Biochemist: Which surface of the target does this nanobody cover? The target is a type II toxin-antitoxin system RelE/ParE family toxin from Flavobacteriia.

Its sequence is: MKSFSIRVLKSAVADLDEAYEYYTDINPKLGERFIKIVNATINDLKKYPYYQIRYDSFRMKVINKFPYVIHYTLDEKKQIVFIYGIRNSYQNPKKYPKV

The starting nanobody is: EVQLVESGGGLVQPGGSLRLSCAASGFIDGVYKDSWVRQAPGKGLEWVSYIMRSGRGMNYADSVKGRFTISRDNSKNTLYLQMNSLRAEDTASYYCARYFLLLGEPWVWGQGTLVTVSS

Computed backbone of the complex, before any changes:
Amino acid sequence: MKSFSIRVLKSAVADLDEAYEYYTDINPKLGERFIKIVNATINDLKKYPYYQIRYDSFRMKVINKFPYVIHYTLDEKKQIVFIYGIRNSYQNPKKYPKV
Amino acid sequence: EVQLVESGGGLVQPGGSLRLSCAASGFIDGVYKDSWVRQAPGKGLEWVSYIMRSGRGMNYADSVKGRFTISRDNSKNTLYLQMNSLRAEDTASYYCARYFLLLGEPWVWGQGTLVTVSS
Repeated sequence: MKSFSIRVLKSAVADLDEAYEYYTDINPKLGERFIKIVNATINDLKKYPYYQIRYDSFRMKVINKFPYVIHYTLDEKKQIVFIYGIRNSYQNPKKYPKV
Repeated sequence: EVQLVESGGGLVQPGGSLRLSCAASGFIDGVYKDSWVRQAPGKGLEWVSYIMRSGRGMNYADSVKGRFTISRDNSKNTLYLQMNSLRAEDTASYYCARYFLLLGEPWVWGQGTLVTVSS
């Protein structure tokens, strides 16, 4: 079974740090749960990244039980998933990641 | 790959202060948090403190809370531990460690720096 490599871009790193800090400040166990589910979601993308393109070249994957969405692009020839953002589900689409 | 190098350890009297540094080099991207961990002679590893990559989200073990301060300077890729009001029980090898948060990446550890608190 082929799997994709993952590249988490600087914008997604910043998003993740912010979200993780937010949940950890509420409750350290909540921060741990958030990261666990983020990891599970990314691991699913390593195996099955072919979700529908939603805007430009971006695809979106909902993070289960948290109001966040992974915004990513896919390089099928190089087998790379580029994670551009981890954004609140209620975010204004005009503020979505751009290539 | 990332390399972590600690410095600043030494001999200090009880009540004294030391500042440890941990310089990061090599690949510095990714999603991670940085920690100080210590090991007293003949004992297991004890987590001391962590800091998020952003410089926020600091946390401390109860044994050091109020006496130690973790910080970072991302322009220098360096992590710091300011240790004040040192006690004999703080004697240990101090390690910086980077834990990558995504997809179970392993810890990266420095070589350690020895802190001895003695009269």

Structural biologist: A mostly helical face with an adjoining strand. The binder's V31 in CDR1 meets target V13 and L16, and its M52 in CDR2 rests on target Y20. Its CDR3 leucines, L101 to L103, cover target I6, V8, L16, I35 and I42, with backbone hydrogen bonds to N39. Numbering is sequential along each chain, not by an antibody scheme. All structures and outcomes here are computed predictions, plausible but not verified by measurement.

Biochemist: The first step is G30A in CDR1, where the glycine grazes target V13. Does it help or hurt?

Structural biologist: Neither, by prediction, so the starting design remains the running best. Alanine also just grazes V13, and binder D29 picks up target K10. The added methyl probably buries too little surface to matter.

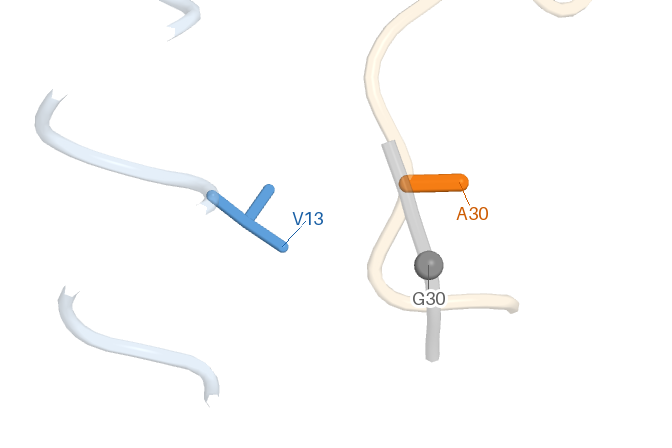
G30A beside target V13, with the old residue in gray, the new in orange and the target in blue. Throughout, dashed lines are the polar contacts of just the one model drawn; the description keeps to bonds found in a majority of the models.

Biochemist: Binder W107 in CDR3 has no lasting contact with the target. Is predicted binding worse after W107T?

Structural biologist: No, it is predicted to be better, and this becomes the running best. Threonine makes no lasting contact either, so the contacts do not explain the gain.

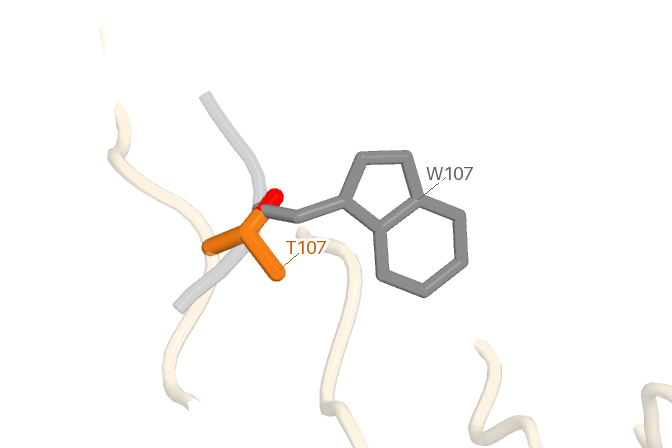
W107T, with no target residue near enough to draw.

Biochemist: Binder R53 in CDR2 brushes target D17 and E21. Does R53S make the nanobody stick better in the model?

Structural biologist: No, predicted binding worsens, and arginine stays. Serine hydrogen-bonds to D17, but binder S54 loses its hydrogen bonds to E21, and binder M52 leaves target T24. Reaching D17 with a short side chain may pull the loop out of position.

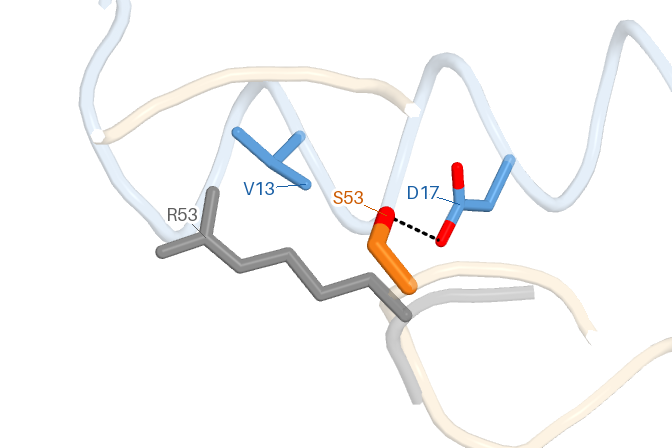
R53S near target V13 and D17, with the old binder laid onto the new pose.

Biochemist: Binder V31 lies against target L16 and D17, while binder S54 hydrogen-bonds to target E21. Does V31I + S54D help or hurt?

Structural biologist: It hurts badly in the prediction, and both are dropped. No reliable pose emerges, so there are no new contacts to read. Aspartate could repel E21, or isoleucine could crowd the helix, but their effects cannot be separated.

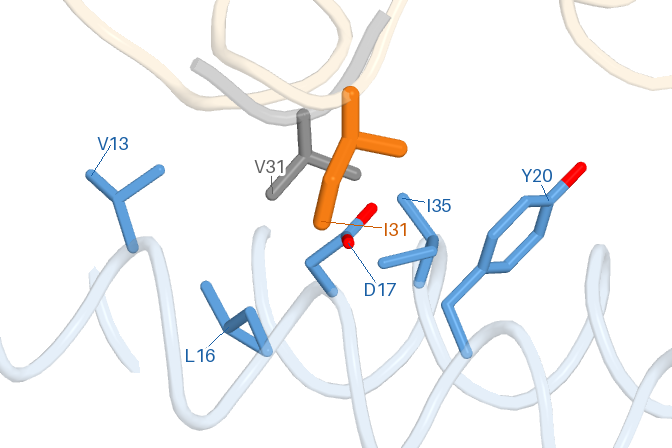
V31I with target V13, L16, D17, Y20 and I35.

Biochemist: Binder L103 touches target N39 and N43, and its backbone hydrogen-bonds to N39. Is L103P expected to bind worse than the running best?

Structural biologist: Yes, it is expected to bind worse, so leucine stays. Proline still touches N39 but loses the hydrogen bond and the N43 contact. Its rigid ring and lack of a backbone NH probably suit this site poorly.

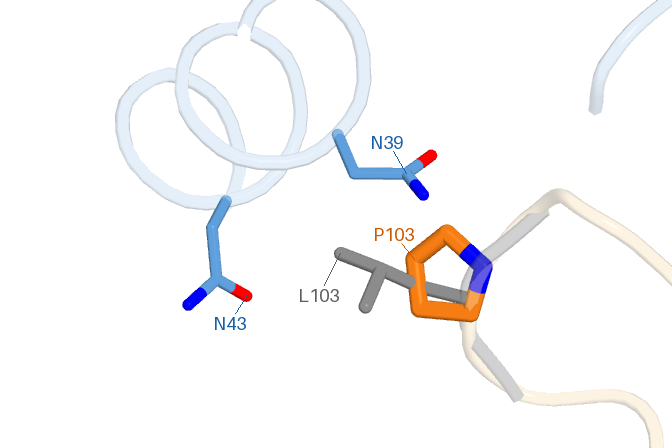
L103P beside target N39 and N43.

Biochemist: Binder G57 in CDR2 makes no consistent target contact. Does G57V improve predicted binding?

Structural biologist: Yes, predicted binding improves, and G57V joins W107T in the running best. Valine settles against target E21 and D25, and binder Y50 reaches target T24, although binder S54 gives up its backbone bond to E21. Even acidic side chains have carbon stems to pack against, and valine seems to use them.

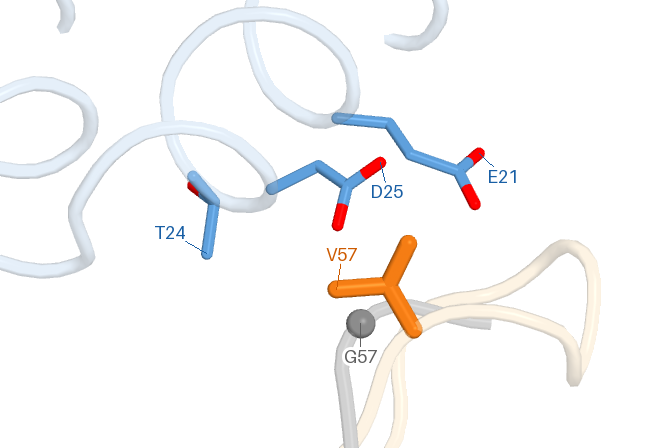
G57V near target E21, T24 and D25, with the old binder laid onto the new pose.

Biochemist: Binder S54 still hydrogen-bonds to target E21, and binder L103 touches target I42 while bonding to N39. Does S54Y + L103G help or hurt?

Structural biologist: It is predicted to hurt greatly, and neither is kept. Tyrosine trades E21 for contact with target V13 and a backbone bond to D17. Glycine holds the N39 bond but cedes I42 to binder L102. Binder Y50 and V57 also lose target T24 and D25, respectively. Added bulk in CDR2, a lost side chain in CDR3, or both could be responsible.

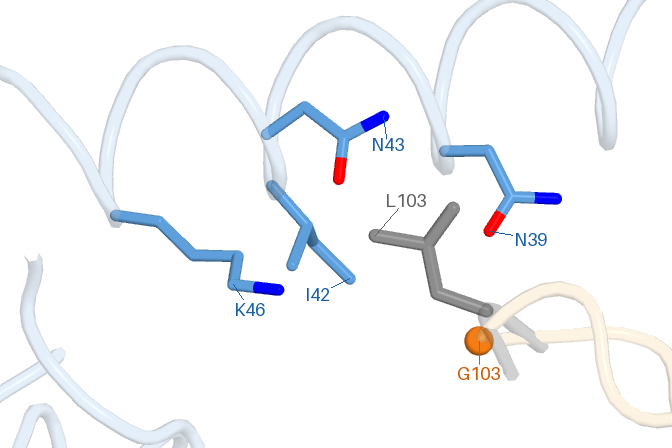
L103G with target N39, I42, N43 and K46.

Biochemist: Binder L102 sits against target L16. Is modelled binding weaker after L102Y?

Structural biologist: Yes, far weaker in the model, so the running best stands. Tyrosine touches target V8, L16, N39 and I42, but binder L103 loses both I42 and its backbone bond to N39, and binder V31 shifts from target V13 to Y20. The large ring appears to gain contacts at its neighbour's expense.

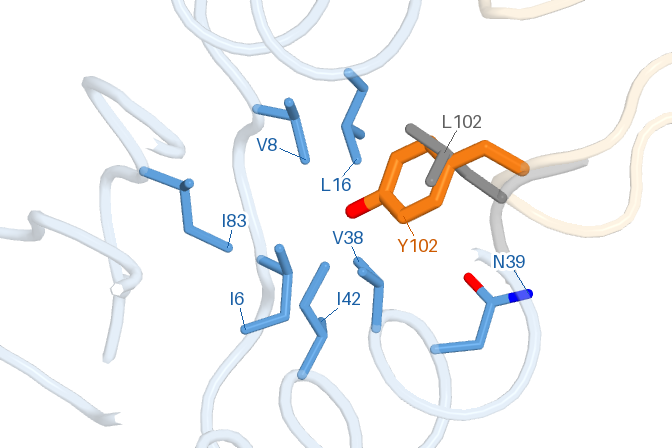
L102Y among target I6, V8, L16, V38, N39, I42 and I83.

Biochemist: Binder M52 stretches across target Y20, E21 and T24. Does M52H help or hurt?

Structural biologist: It hurts predicted binding and is set aside. Histidine keeps Y20 and E21 and hydrogen-bonds to target D17, while binder R56 gains a salt bridge to E21. However, histidine misses T24, and binder R53 comes off D17. The new polar contacts, which carry the cost of shedding water, probably cannot repay the lost packing.

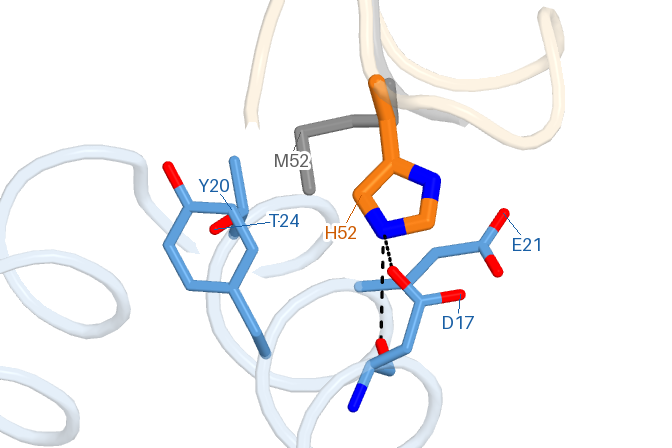
M52H with target D17, Y20, E21 and T24.

Biochemist: Binder V57 leans on target E21 and D25. Is V57R predicted to tighten binding?

Structural biologist: No, predicted binding is far worse, and valine stays. Arginine forms a salt bridge with D25, but valine's packing goes, binder M52 loses target T24, and binder R53 loses target D17. A compact side chain seems to seat this loop better than a long one with complementary charge.

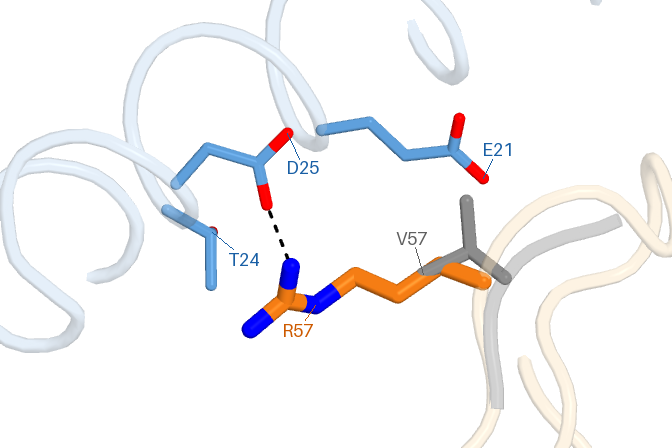
V57R near target E21, T24 and D25, with the old binder laid onto the new pose.

Biochemist: Binder R53 rests against target D17 in the running best. Does R53K help or hurt?

Structural biologist: It helps in the prediction and is carried forward. Lysine keeps that packing and adds a salt bridge to D17, with no contacts lost elsewhere. It probably places its charge better than arginine does, while offering the reach that serine lacks.

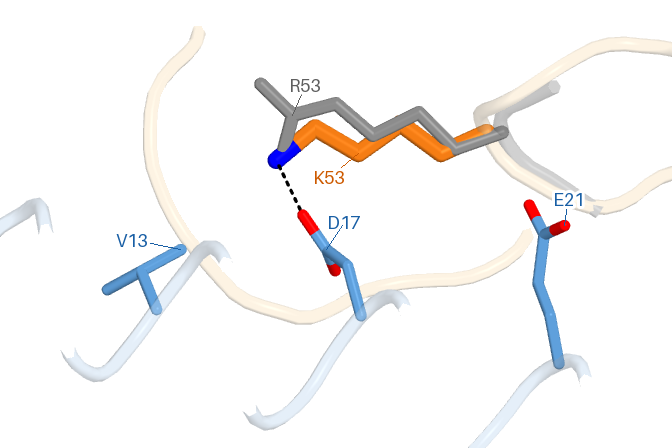
R53K with target V13, D17 and E21.

Biochemist: Binder V31 contacts target V13 and L16. Is the design expected to bind worse after V31T?

Structural biologist: Yes, it is expected to bind worse, so valine remains. Threonine keeps L16 and hydrogen-bonds to target D17, but lets go of V13. The side chains are similar in shape, which suggests that this greasy patch prefers a methyl to a hydroxyl.

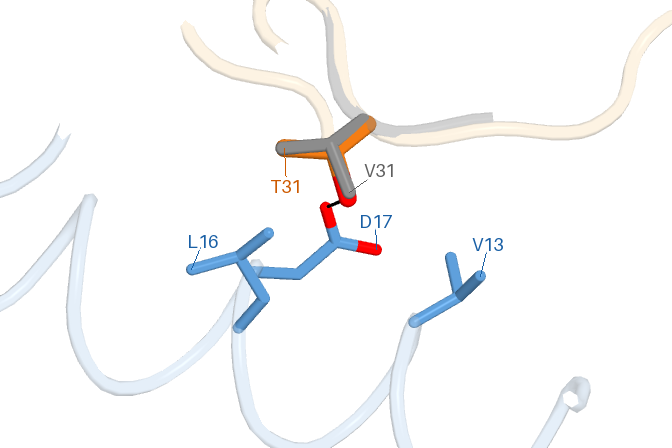
V31T beside target V13, L16 and D17.

Biochemist: Binder M52 covers target Y20, E21 and T24, and binder L102 meets target L16. Does M52L + L102Y help or hurt?

Structural biologist: The pair hurts predicted binding and is not adopted. Leucine keeps methionine's partners, and tyrosine touches target V8, L16 and N39. Among other shifts, binder L101 loses target I35, and binder L103 again loses its N39 bond. Tyrosine is the likelier cause, given its earlier showing alone.

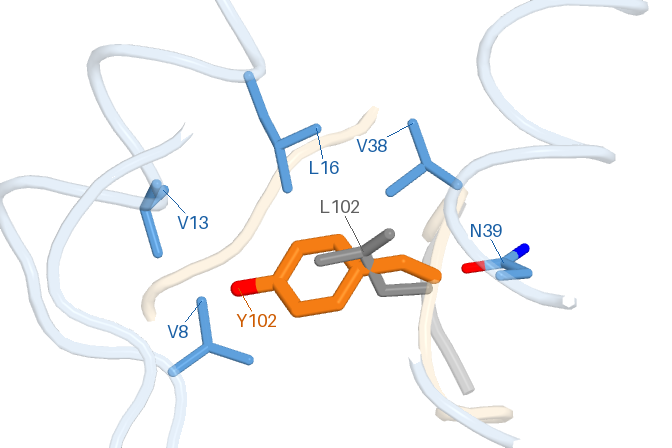
L102Y with target V8, V13, L16, V38 and N39.

Biochemist: With binder M52 still on target Y20, E21 and T24, does M52L alone make the nanobody stick better in the model?

Structural biologist: Yes, modelled binding improves, giving a new running best and pointing to L102Y as the liability in that pair. The partners are unchanged, so contacts alone do not explain it. Leucine is less flexible than methionine and may sacrifice less freedom on binding, while being less polar than histidine.

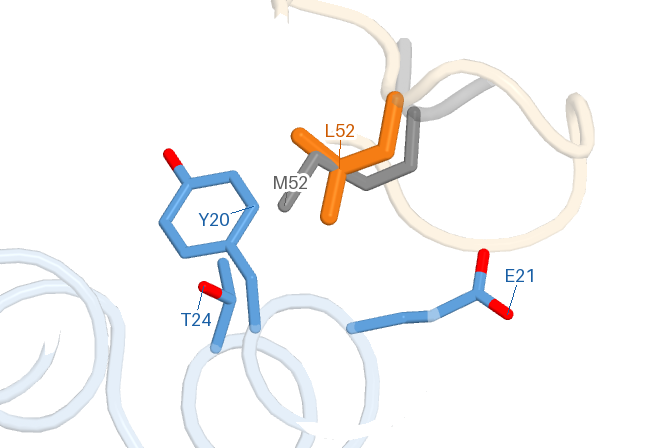
M52L against target Y20, E21 and T24.

Biochemist: Binder L102 now touches target V8 and L16. Is predicted binding worse after L102F?

Structural biologist: Yes, it is predicted to be worse, and leucine stays. Phenylalanine keeps L16 and leaves V8 for target I35, V38 and N39, while binder V31, K53 and L103 all gain contacts. Those gains make the result hard to explain, but both aromatic substitutions fare poorly, suggesting a problem of shape beyond tyrosine's hydroxyl.

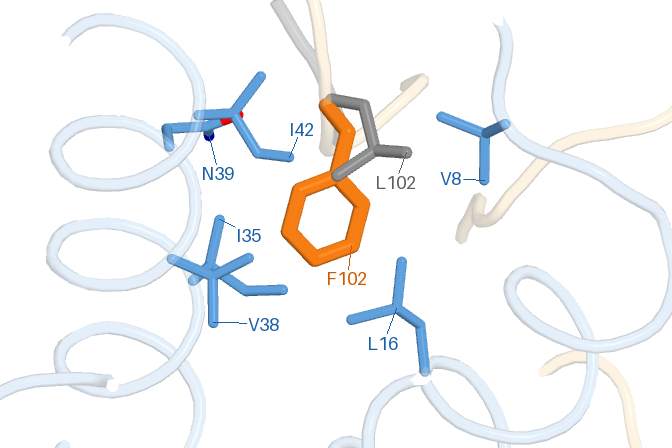
L102F among target V8, L16, I35, V38, N39 and I42.

Biochemist: Binder G30 skims target V13 and D17, and binder Y99 in CDR3 has no persistent target contact. Does G30N + Y99L help or hurt?

Structural biologist: It helps predicted binding, and both are kept. Asparagine only skims V13, and leucine has no persistent contact. Binder V31 moves from target V13 to Y20, and binder L103 gains target I6. The benefit may come indirectly through loop shape, and neither substitution can be credited alone.

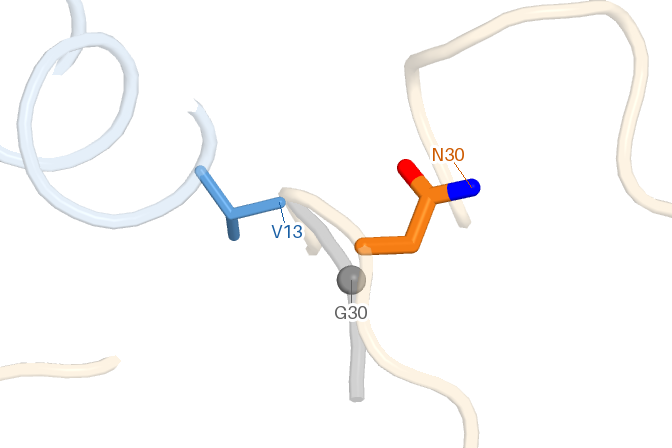
G30N beside target V13.

Biochemist: Which design comes out best overall?

Structural biologist: The one carrying G30N + M52L + R53K + G57V + Y99L + W107T. It is predicted to bind far better than the start, with a confidently modelled interface.

Its sequence is: EVQLVESGGGLVQPGGSLRLSCAASGFIDNVYKDSWVRQAPGKGLEWVSYILKSGRVMNYADSVKGRFTISRDNSKNTLYLQMNSLRAEDTASYYCARLFLLLGEPTVWGQGTLVTVSS

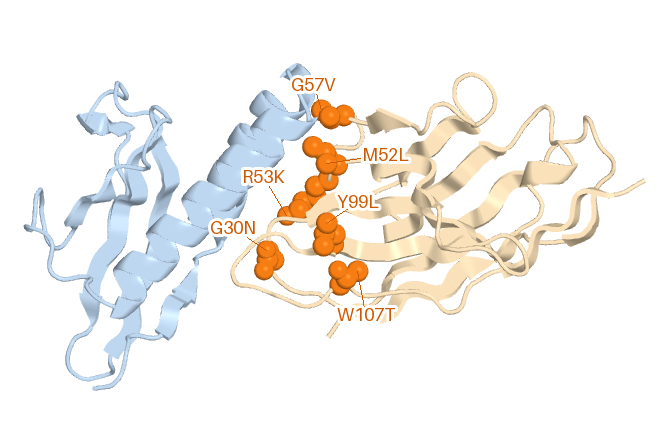
The whole final complex, with the target in pale blue, the binder in pale orange and side chains that differ from the start as orange spheres.

Biochemist: So what does this target want from a binder?

Structural biologist: The predictions favor aliphatic side chains over its hydrophobic patch. Binder L101 covers target Y20 and I35, L102 covers target L16, and L103 covers target I6 and I42, with the backbones of L101 and L103 bonded to target N39. Binder V31 adds nonpolar contact with target L16 and Y20.

Along the target's acidic stretch, they favor binder L52 against target Y20, E21 and T24, and binder V57 against target T24 and D25. Binder K53 supplies a salt bridge to target D17, and the small, polar S54 hydrogen-bonds to target E21. Positions without direct contact, such as binder 107, can matter too.

They disfavor, in the binder, aromatics at 102, proline at 103, threonine at 31, histidine at 52, serine at 53 and arginine at 57. On this surface, a new hydrogen bond or salt bridge is predicted to pay when the surrounding packing survives.